# Side-chain swaps in a nanobody against a Legionella dehydrogenase

The target is a short chain dehydrogenase from Legionella, possibly just one domain of it. Its site spans helix residues such as E36, R40, D44, K67 and K71, strand residue I30, and loops containing Y34 and the stretch from Q47 to D54.

Target sequence: MKSIAWITGAALGIGKEVALEMHRRGYQLILSDYNETALREVADATQADMIPFDVLDKHANKAAGEKILAKYGYVILCFLMQENMNRLT

Starting nanobody, numbered sequentially rather than by an antibody scheme: QVQLQESGGGLVQAGGSLRLSCAASEHTDSIQAMGWFRQAPGKEREFVAAITNSRGTTYYADSVKGRFTISRDNAKRTQYLQMSSLKPEDTAVYYCAAQDFQRRPENEEDYDYWGQGTQVTVSS

Predicted complex (target, then binder):
Amino acid sequence: MKSIAWITGAALGIGKEVALEMHRRGYQLILSDYNETALREVADATQADMIPFDVLDKHANKAAGEKILAKYGYVILCFLMQENMNRLT
Amino acid sequence: QVQLQESGGGLVQAGGSLRLSCAASEHTDSIQAMGWFRQAPGKEREFVAAITNSRGTTYYADSVKGRFTISRDNAKRTQYLQMSSLKPEDTAVYYCAAQDFQRRPENEEDYDYWGQGTQVTVSS
């Protein structure tokens, strides 16, 4: 049984690097980001499941967490990546 | 468990239009993408179209681009496939499918739930 890692902000930058590294370590990944197109490229490379949403949306974040827990029972690791400029407007 | 029910199939003349619907059960809050596949007699089932729950991103097989349009109801329980400029080659059983987590839209192995199929027949 693989450990489950949920990574938000996974489409680019540090989040993408975390996703690639956790995949190398044998985690089953669930990836989230607002940028669905870029996220799909990372998900394809890591054979991950996707739940795309705006990671700054607290309601969407909670709903995604509940869905993951319902399917897997619990998440072993969560990587909640940082805000972007959209939060400031 | 999600249940999918197709409707709207039938007989139509070449050049005509038809709208397929796929209704999902009350458990659809978990659905991340929905799609259509088709299987003509003697052929393998092939991807037709898909739409994501997140941003409504659409995907189409090359053979239907510009003729078919996939859409979703705001309630996210029903998806539609609007088929226009129909050709005899579009004759097939059309299947609605859904993904529990979003994966590759064109890969039938990545769909978790399937409808029973609806027949579309395009006459010359």

Every structure and binding outcome here is computed, and none is measured. Each variant is compared with the baseline, the best design so far.

## I31Y

The binder's I31, in CDR1, has no stable contact with the target. Does a tyrosine here matter?

Prediction: The variant is more likely to bind, by the model, and becomes the baseline. Y31 makes no stable contact either, but its neighbour Q32 now rests against target I51, so the benefit may be indirect.

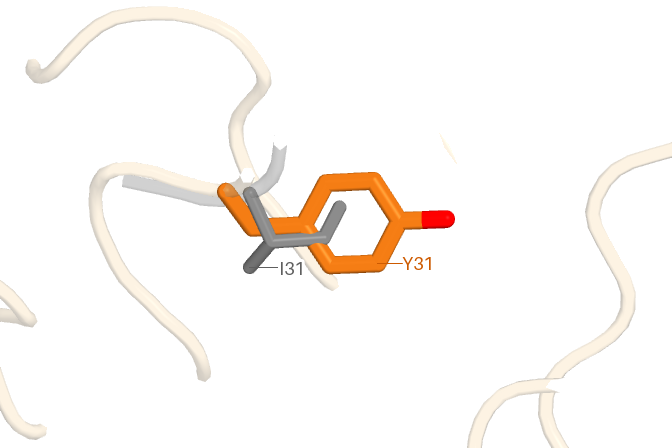
I31Y, with no target residue near enough to draw; close-ups show old side chains in gray, new ones in orange and target residues in blue. Dashes in these pictures mark polar contacts in a single prediction; only those that persist from model to model count as bonds in the text.

## F101K and P105D

In CDR3, F101 nestles among target I30, D49, I51, K67, I68, K71 and Y72, while P105 touches target R40. Can charged residues take their places?

Prediction: Affinity is expected to decrease sharply, and the model cannot place the binder reliably. Lysine probably suits this largely greasy pocket poorly, though P105D may share the blame.

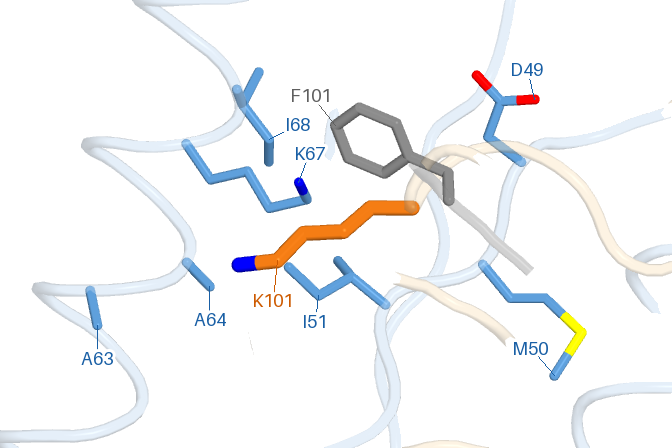
F101K laid onto the baseline's pose, near target D49, I51, K67 and I68.

## Q32V

The binder's Q32 lies against target I51. What does a shorter, nonpolar valine do?

Prediction: This swap alone makes the nanobody far less likely to bind, by the model, and leaves no dependable pose. Glutamine's reach or polar tip may be needed, or branched valine may disturb CDR1.

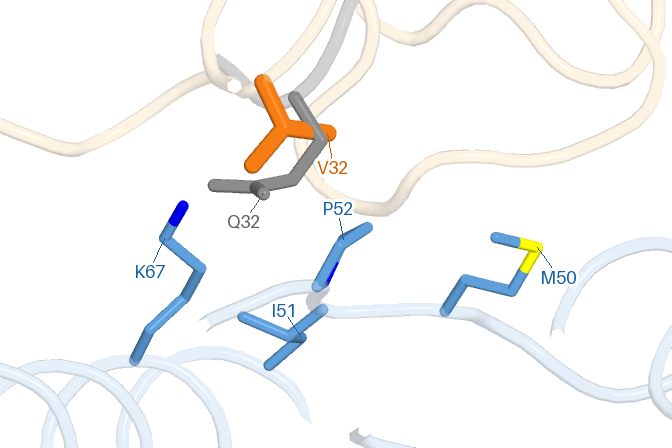
Q32V beside target M50, I51, P52 and K67.

## F101V and Q102V

Next to the pocket-filling F101, binder Q102 hydrogen-bonds to target E36 and R40, pairs backbones with M50, and touches M50 and P52. How do two valines fare?

Prediction: A large decrease in predicted affinity follows, with no convincing pose. Valine may underfill the pocket, but the swaps cannot be separated.

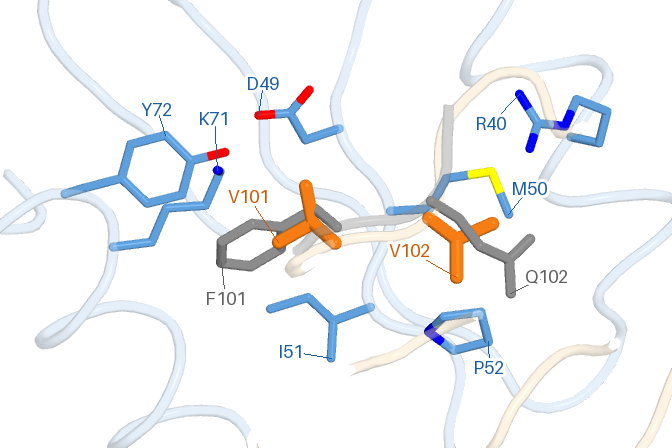
F101V and Q102V among target R40, M50, I51, P52 and K71.

## D100H and F101T

The binder's D100 forms salt bridges with target K67 and K71, and its backbone hydrogen-bonds to K67. What if it becomes histidine while F101, in the adjacent pocket, becomes threonine?

Prediction: Binding is much less likely, by the model, and the pose is uncertain. A small residue at 101 is again a suspect, although D100H also removes a negative charge.

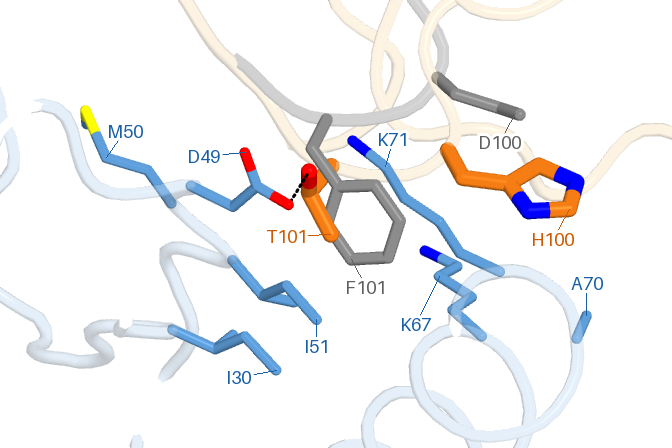
D100H and F101T near target I30, I51, K67 and K71.

## S54W and D100W

In CDR2, S54 hydrogen-bonds to target E36 and touches P52, while D100 in CDR3 pairs with the two target lysines. What happens with tryptophan at both?

Prediction: Modelled affinity increases greatly, and this becomes the baseline. W54 spreads over target Y34, P52, F53 and D54 and hydrogen-bonds to the Y34 backbone. W100 gives up the salt bridges but lies along K67, keeping its backbone bond and adding one to that lysine's backbone. Binder Q32 also touches K67.

Tryptophan offers a broad face and a hydrogen-bond donor, which plausibly suits both spots. Neither swap can be credited alone.

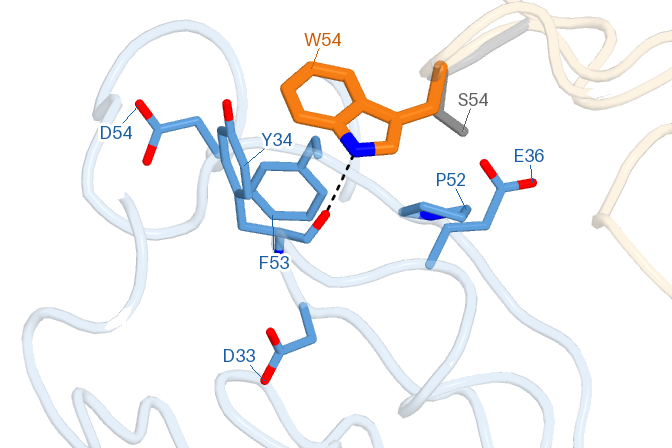
S54W with target Y34, E36, P52, F53 and D54.

## Q102L

The binder's Q102 now hydrogen-bonds to target E36, pairs backbones with M50 and touches M50 and P52. Can leucine do the job?

Prediction: Expected affinity holds about steady, so the baseline stays. L102 keeps the backbone pairing and leans on E36, M50 and P52. Nonpolar contact apparently makes up for the lost hydrogen bond.

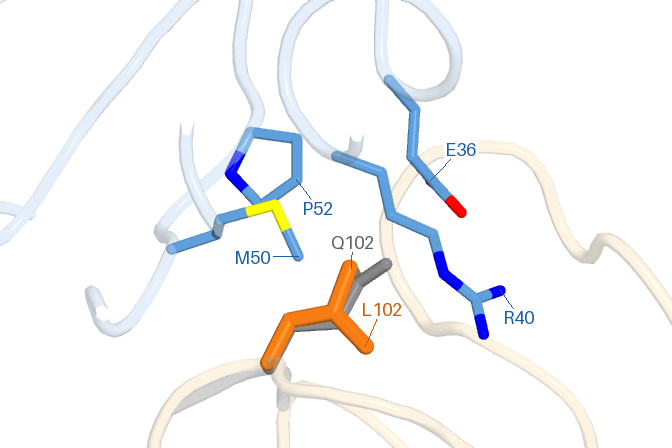
Q102L beside target E36, R40, M50 and P52.

## T52S

The binder's T52, in CDR2, both touches and hydrogen-bonds to target E36. Does its methyl group count?

Prediction: The variant is about as likely to bind, by the model, and is not kept. S52 retains the hydrogen bond, binder Y59 adds another to E36, and binder R104 settles against target D44. The hydroxyl seems to be the useful part.

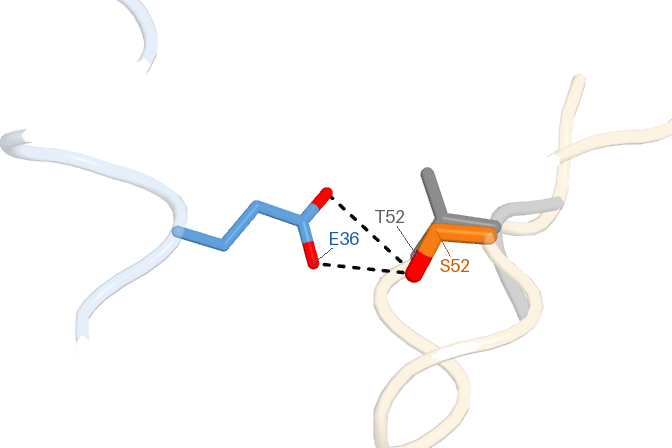
T52S next to target E36.

## Q32Y and Q102K

Binder Q32 touches target I51 and K67, and Q102 sits by target E36, M50 and P52. What do tyrosine and lysine bring?

Prediction: Computed affinity decreases steeply, and no trustworthy pose emerges. Position 32 has already looked sensitive, but a positive charge near target R40 could also hurt.

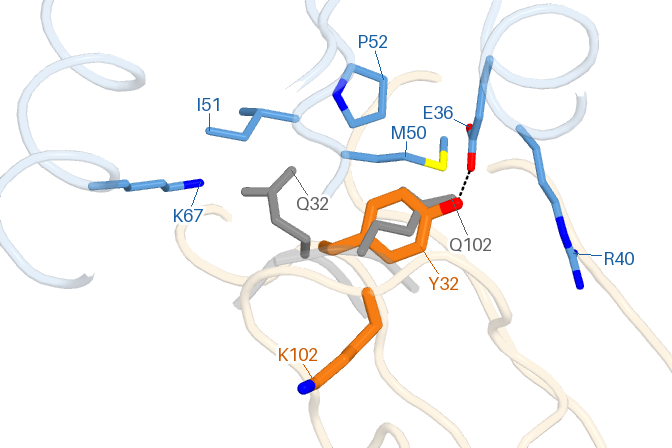
Q32Y and Q102K near target E36, R40, I51 and K67.

## R55K and R103Y

In CDR2, R55 touches and hydrogen-bonds to target Y34. In CDR3, R103 forms a salt bridge with target D49 and a backbone hydrogen bond to R40. How does replacing both arginines play out?

Prediction: There is little change in predicted affinity, and the baseline stands. K55 reproduces the Y34 contacts, while Y103 instead touches target A43 and D44, hydrogen-bonding to the latter. The D49 salt bridge looks replaceable.

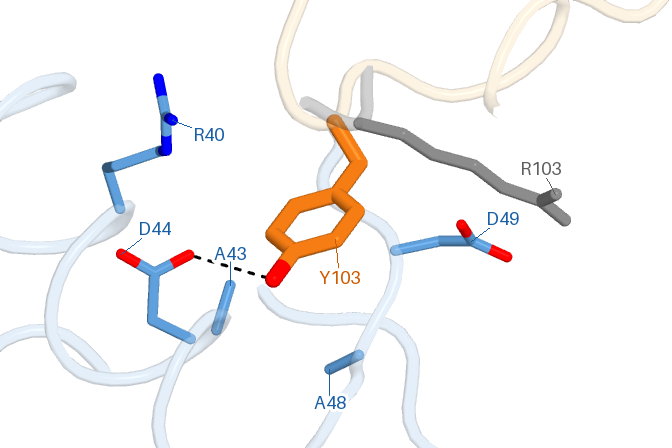
R103Y among target R40, A43, D44 and D49.

## W100F and R103W

The binder's W100 lies along target K67 with two hydrogen bonds, and R103 contacts target R40 and D49. What about phenylalanine and tryptophan, respectively?

Prediction: By the model, the pair is far less likely to bind, with no reliable placement. Phenylalanine lacks the ring NH that can bond to the K67 backbone, and tryptophan may be too bulky at 103. Either could be responsible.

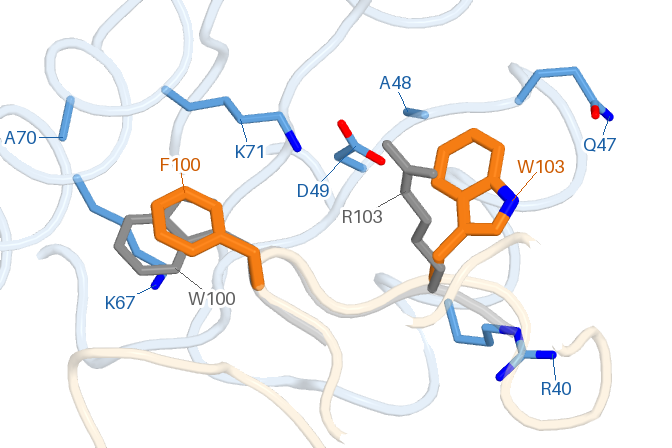
W100F and R103W near target R40, D49, K67 and K71.

## W54Y and R103T

Binder W54 covers target Y34, P52, F53 and D54, and R103 pairs with target D49. Will smaller side chains serve?

Prediction: Modelled affinity decreases, and the swaps are dropped. Y54 loses the D54 contact and the bond to the Y34 backbone, which binder R55 takes up in place of its previous Y34 bond. T103 still touches D49 without a salt bridge, and binder Q32 leaves target I51. Since that bridge looked replaceable, W54Y is the likelier cause, though this is unproven.

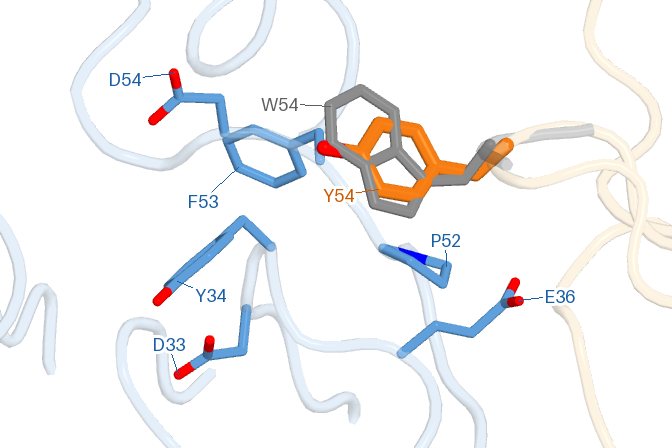
W54Y with target Y34, P52, F53 and D54.

## Q102L and D110Y

Binder Q102 contacts target E36, M50 and P52, whereas D110, further along CDR3, has no lasting target contact. What happens when leucine returns alongside a tyrosine at 110?

Prediction: An increase in predicted affinity makes this the baseline. L102 sits as it did before, and Y110 makes no lasting contact. Binder R103 trades its D49 salt bridge for contact with target Q47 and a bond to that residue's backbone. Q102L alone was neutral, which points to D110Y or the combination, perhaps acting through loop shape.

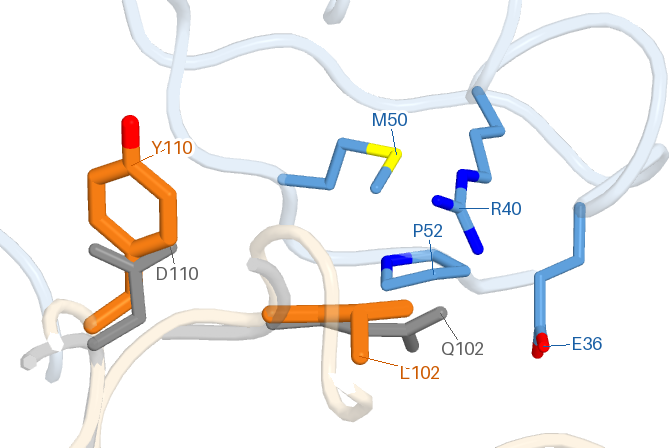
Q102L and D110Y, with target E36, R40, M50 and P52.

## Q32R and L102H

The binder's Q32 rests on target I51 and K67, and L102 on target E36, M50 and P52. How do arginine and histidine compare?

Prediction: The nanobody becomes much less likely to bind, by the model, which finds no credible pose. Arginine could be repelled by K67, or position 32 may simply resist change. Histidine's share is unknown.

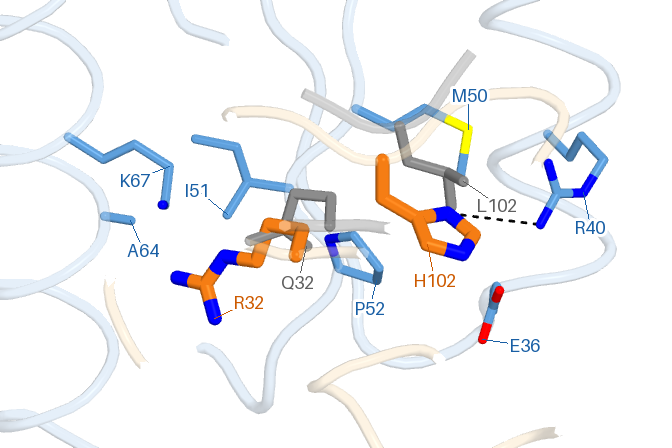
Q32R and L102H near target E36, M50, I51 and K67.

## Y59L and F101L

Binder Y59, in CDR2, only grazes target E36 and R40, while F101 fills its pocket. What does leucine do at both?

Prediction: Computed affinity is roughly unchanged, and the baseline remains. L59 just brushes R40. L101 keeps target I30, D49, I51 and K71 but loses K67, I68 and Y72. A sizeable hydrophobic side chain seems sufficient here, even without a ring.

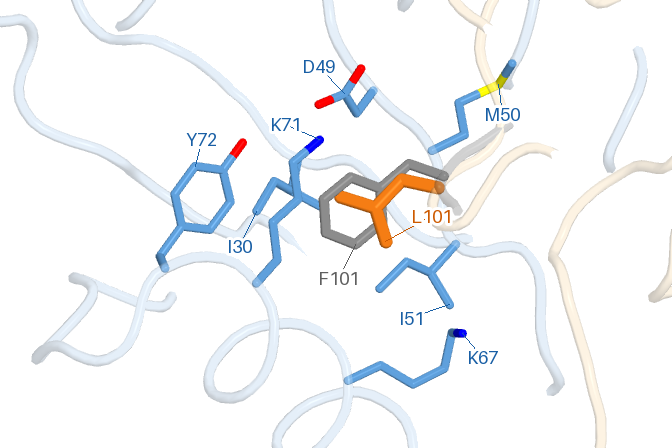
F101L among target I30, D49, I51, K71 and Y72.

## Y31Q and D112Y

Binder Y31 skims target K67, and D112 in CDR3 skims target K71. Do glutamine and tyrosine shift anything?

Prediction: Binding is about equally likely, by the model, so neither swap is kept. Q31 still skims K67, Y112 has no stable contact, and binder R103 regains its salt bridge with target D49. Both positions appear peripheral.

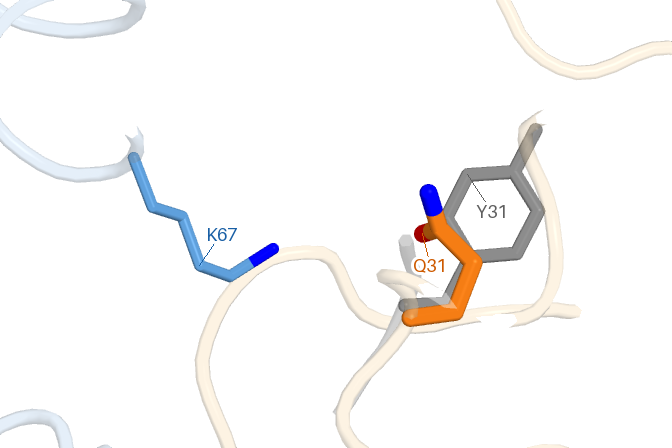
Y31Q near target K67.

## The resulting design

The best design carries I31Y, S54W, D100W, Q102L and D110Y. Its predicted affinity is far higher than the starting nanobody's, and its interface is modelled with confidence.

Final sequence: QVQLQESGGGLVQAGGSLRLSCAASEHTDSYQAMGWFRQAPGKEREFVAAITNWRGTTYYADSVKGRFTISRDNAKRTQYLQMSSLKPEDTAVYYCAAQWFLRRPENEEYYDYWGQGTQVTVSS

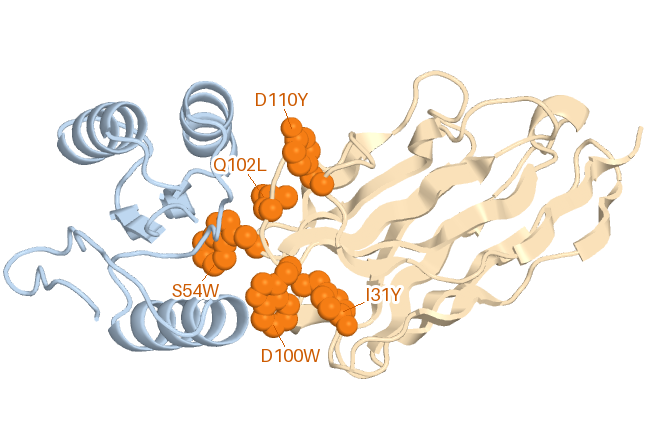
The whole complex, with the target in pale blue, the binder in pale orange and side chains that differ from the start as orange spheres.

## What this target wants

The predictions favor a large hydrophobic residue, phenylalanine or leucine, at binder 101 in the pocket around target I30 and I51. They also favor tryptophans at binder 54 and 100, introduced together, which cover the target's Y34 patch and K67 while bonding to backbone. Binder 102 pairs backbones with target M50 and accepts glutamine or leucine.

Polar contacts complete the modelled interface: binder hydroxyls at 52 and 57 meet target E36, arginine or lysine at 55 meets Y34, and binder R104 and E106 pair with target D44 and R40.

The predictions argue against replacing binder Q32. Small or charged residues at 101, and valine, lysine or histidine at 102, also look risky, though each was tried only alongside another swap. Binder positions with little direct contact, such as 31 and 110, remain worth exploring.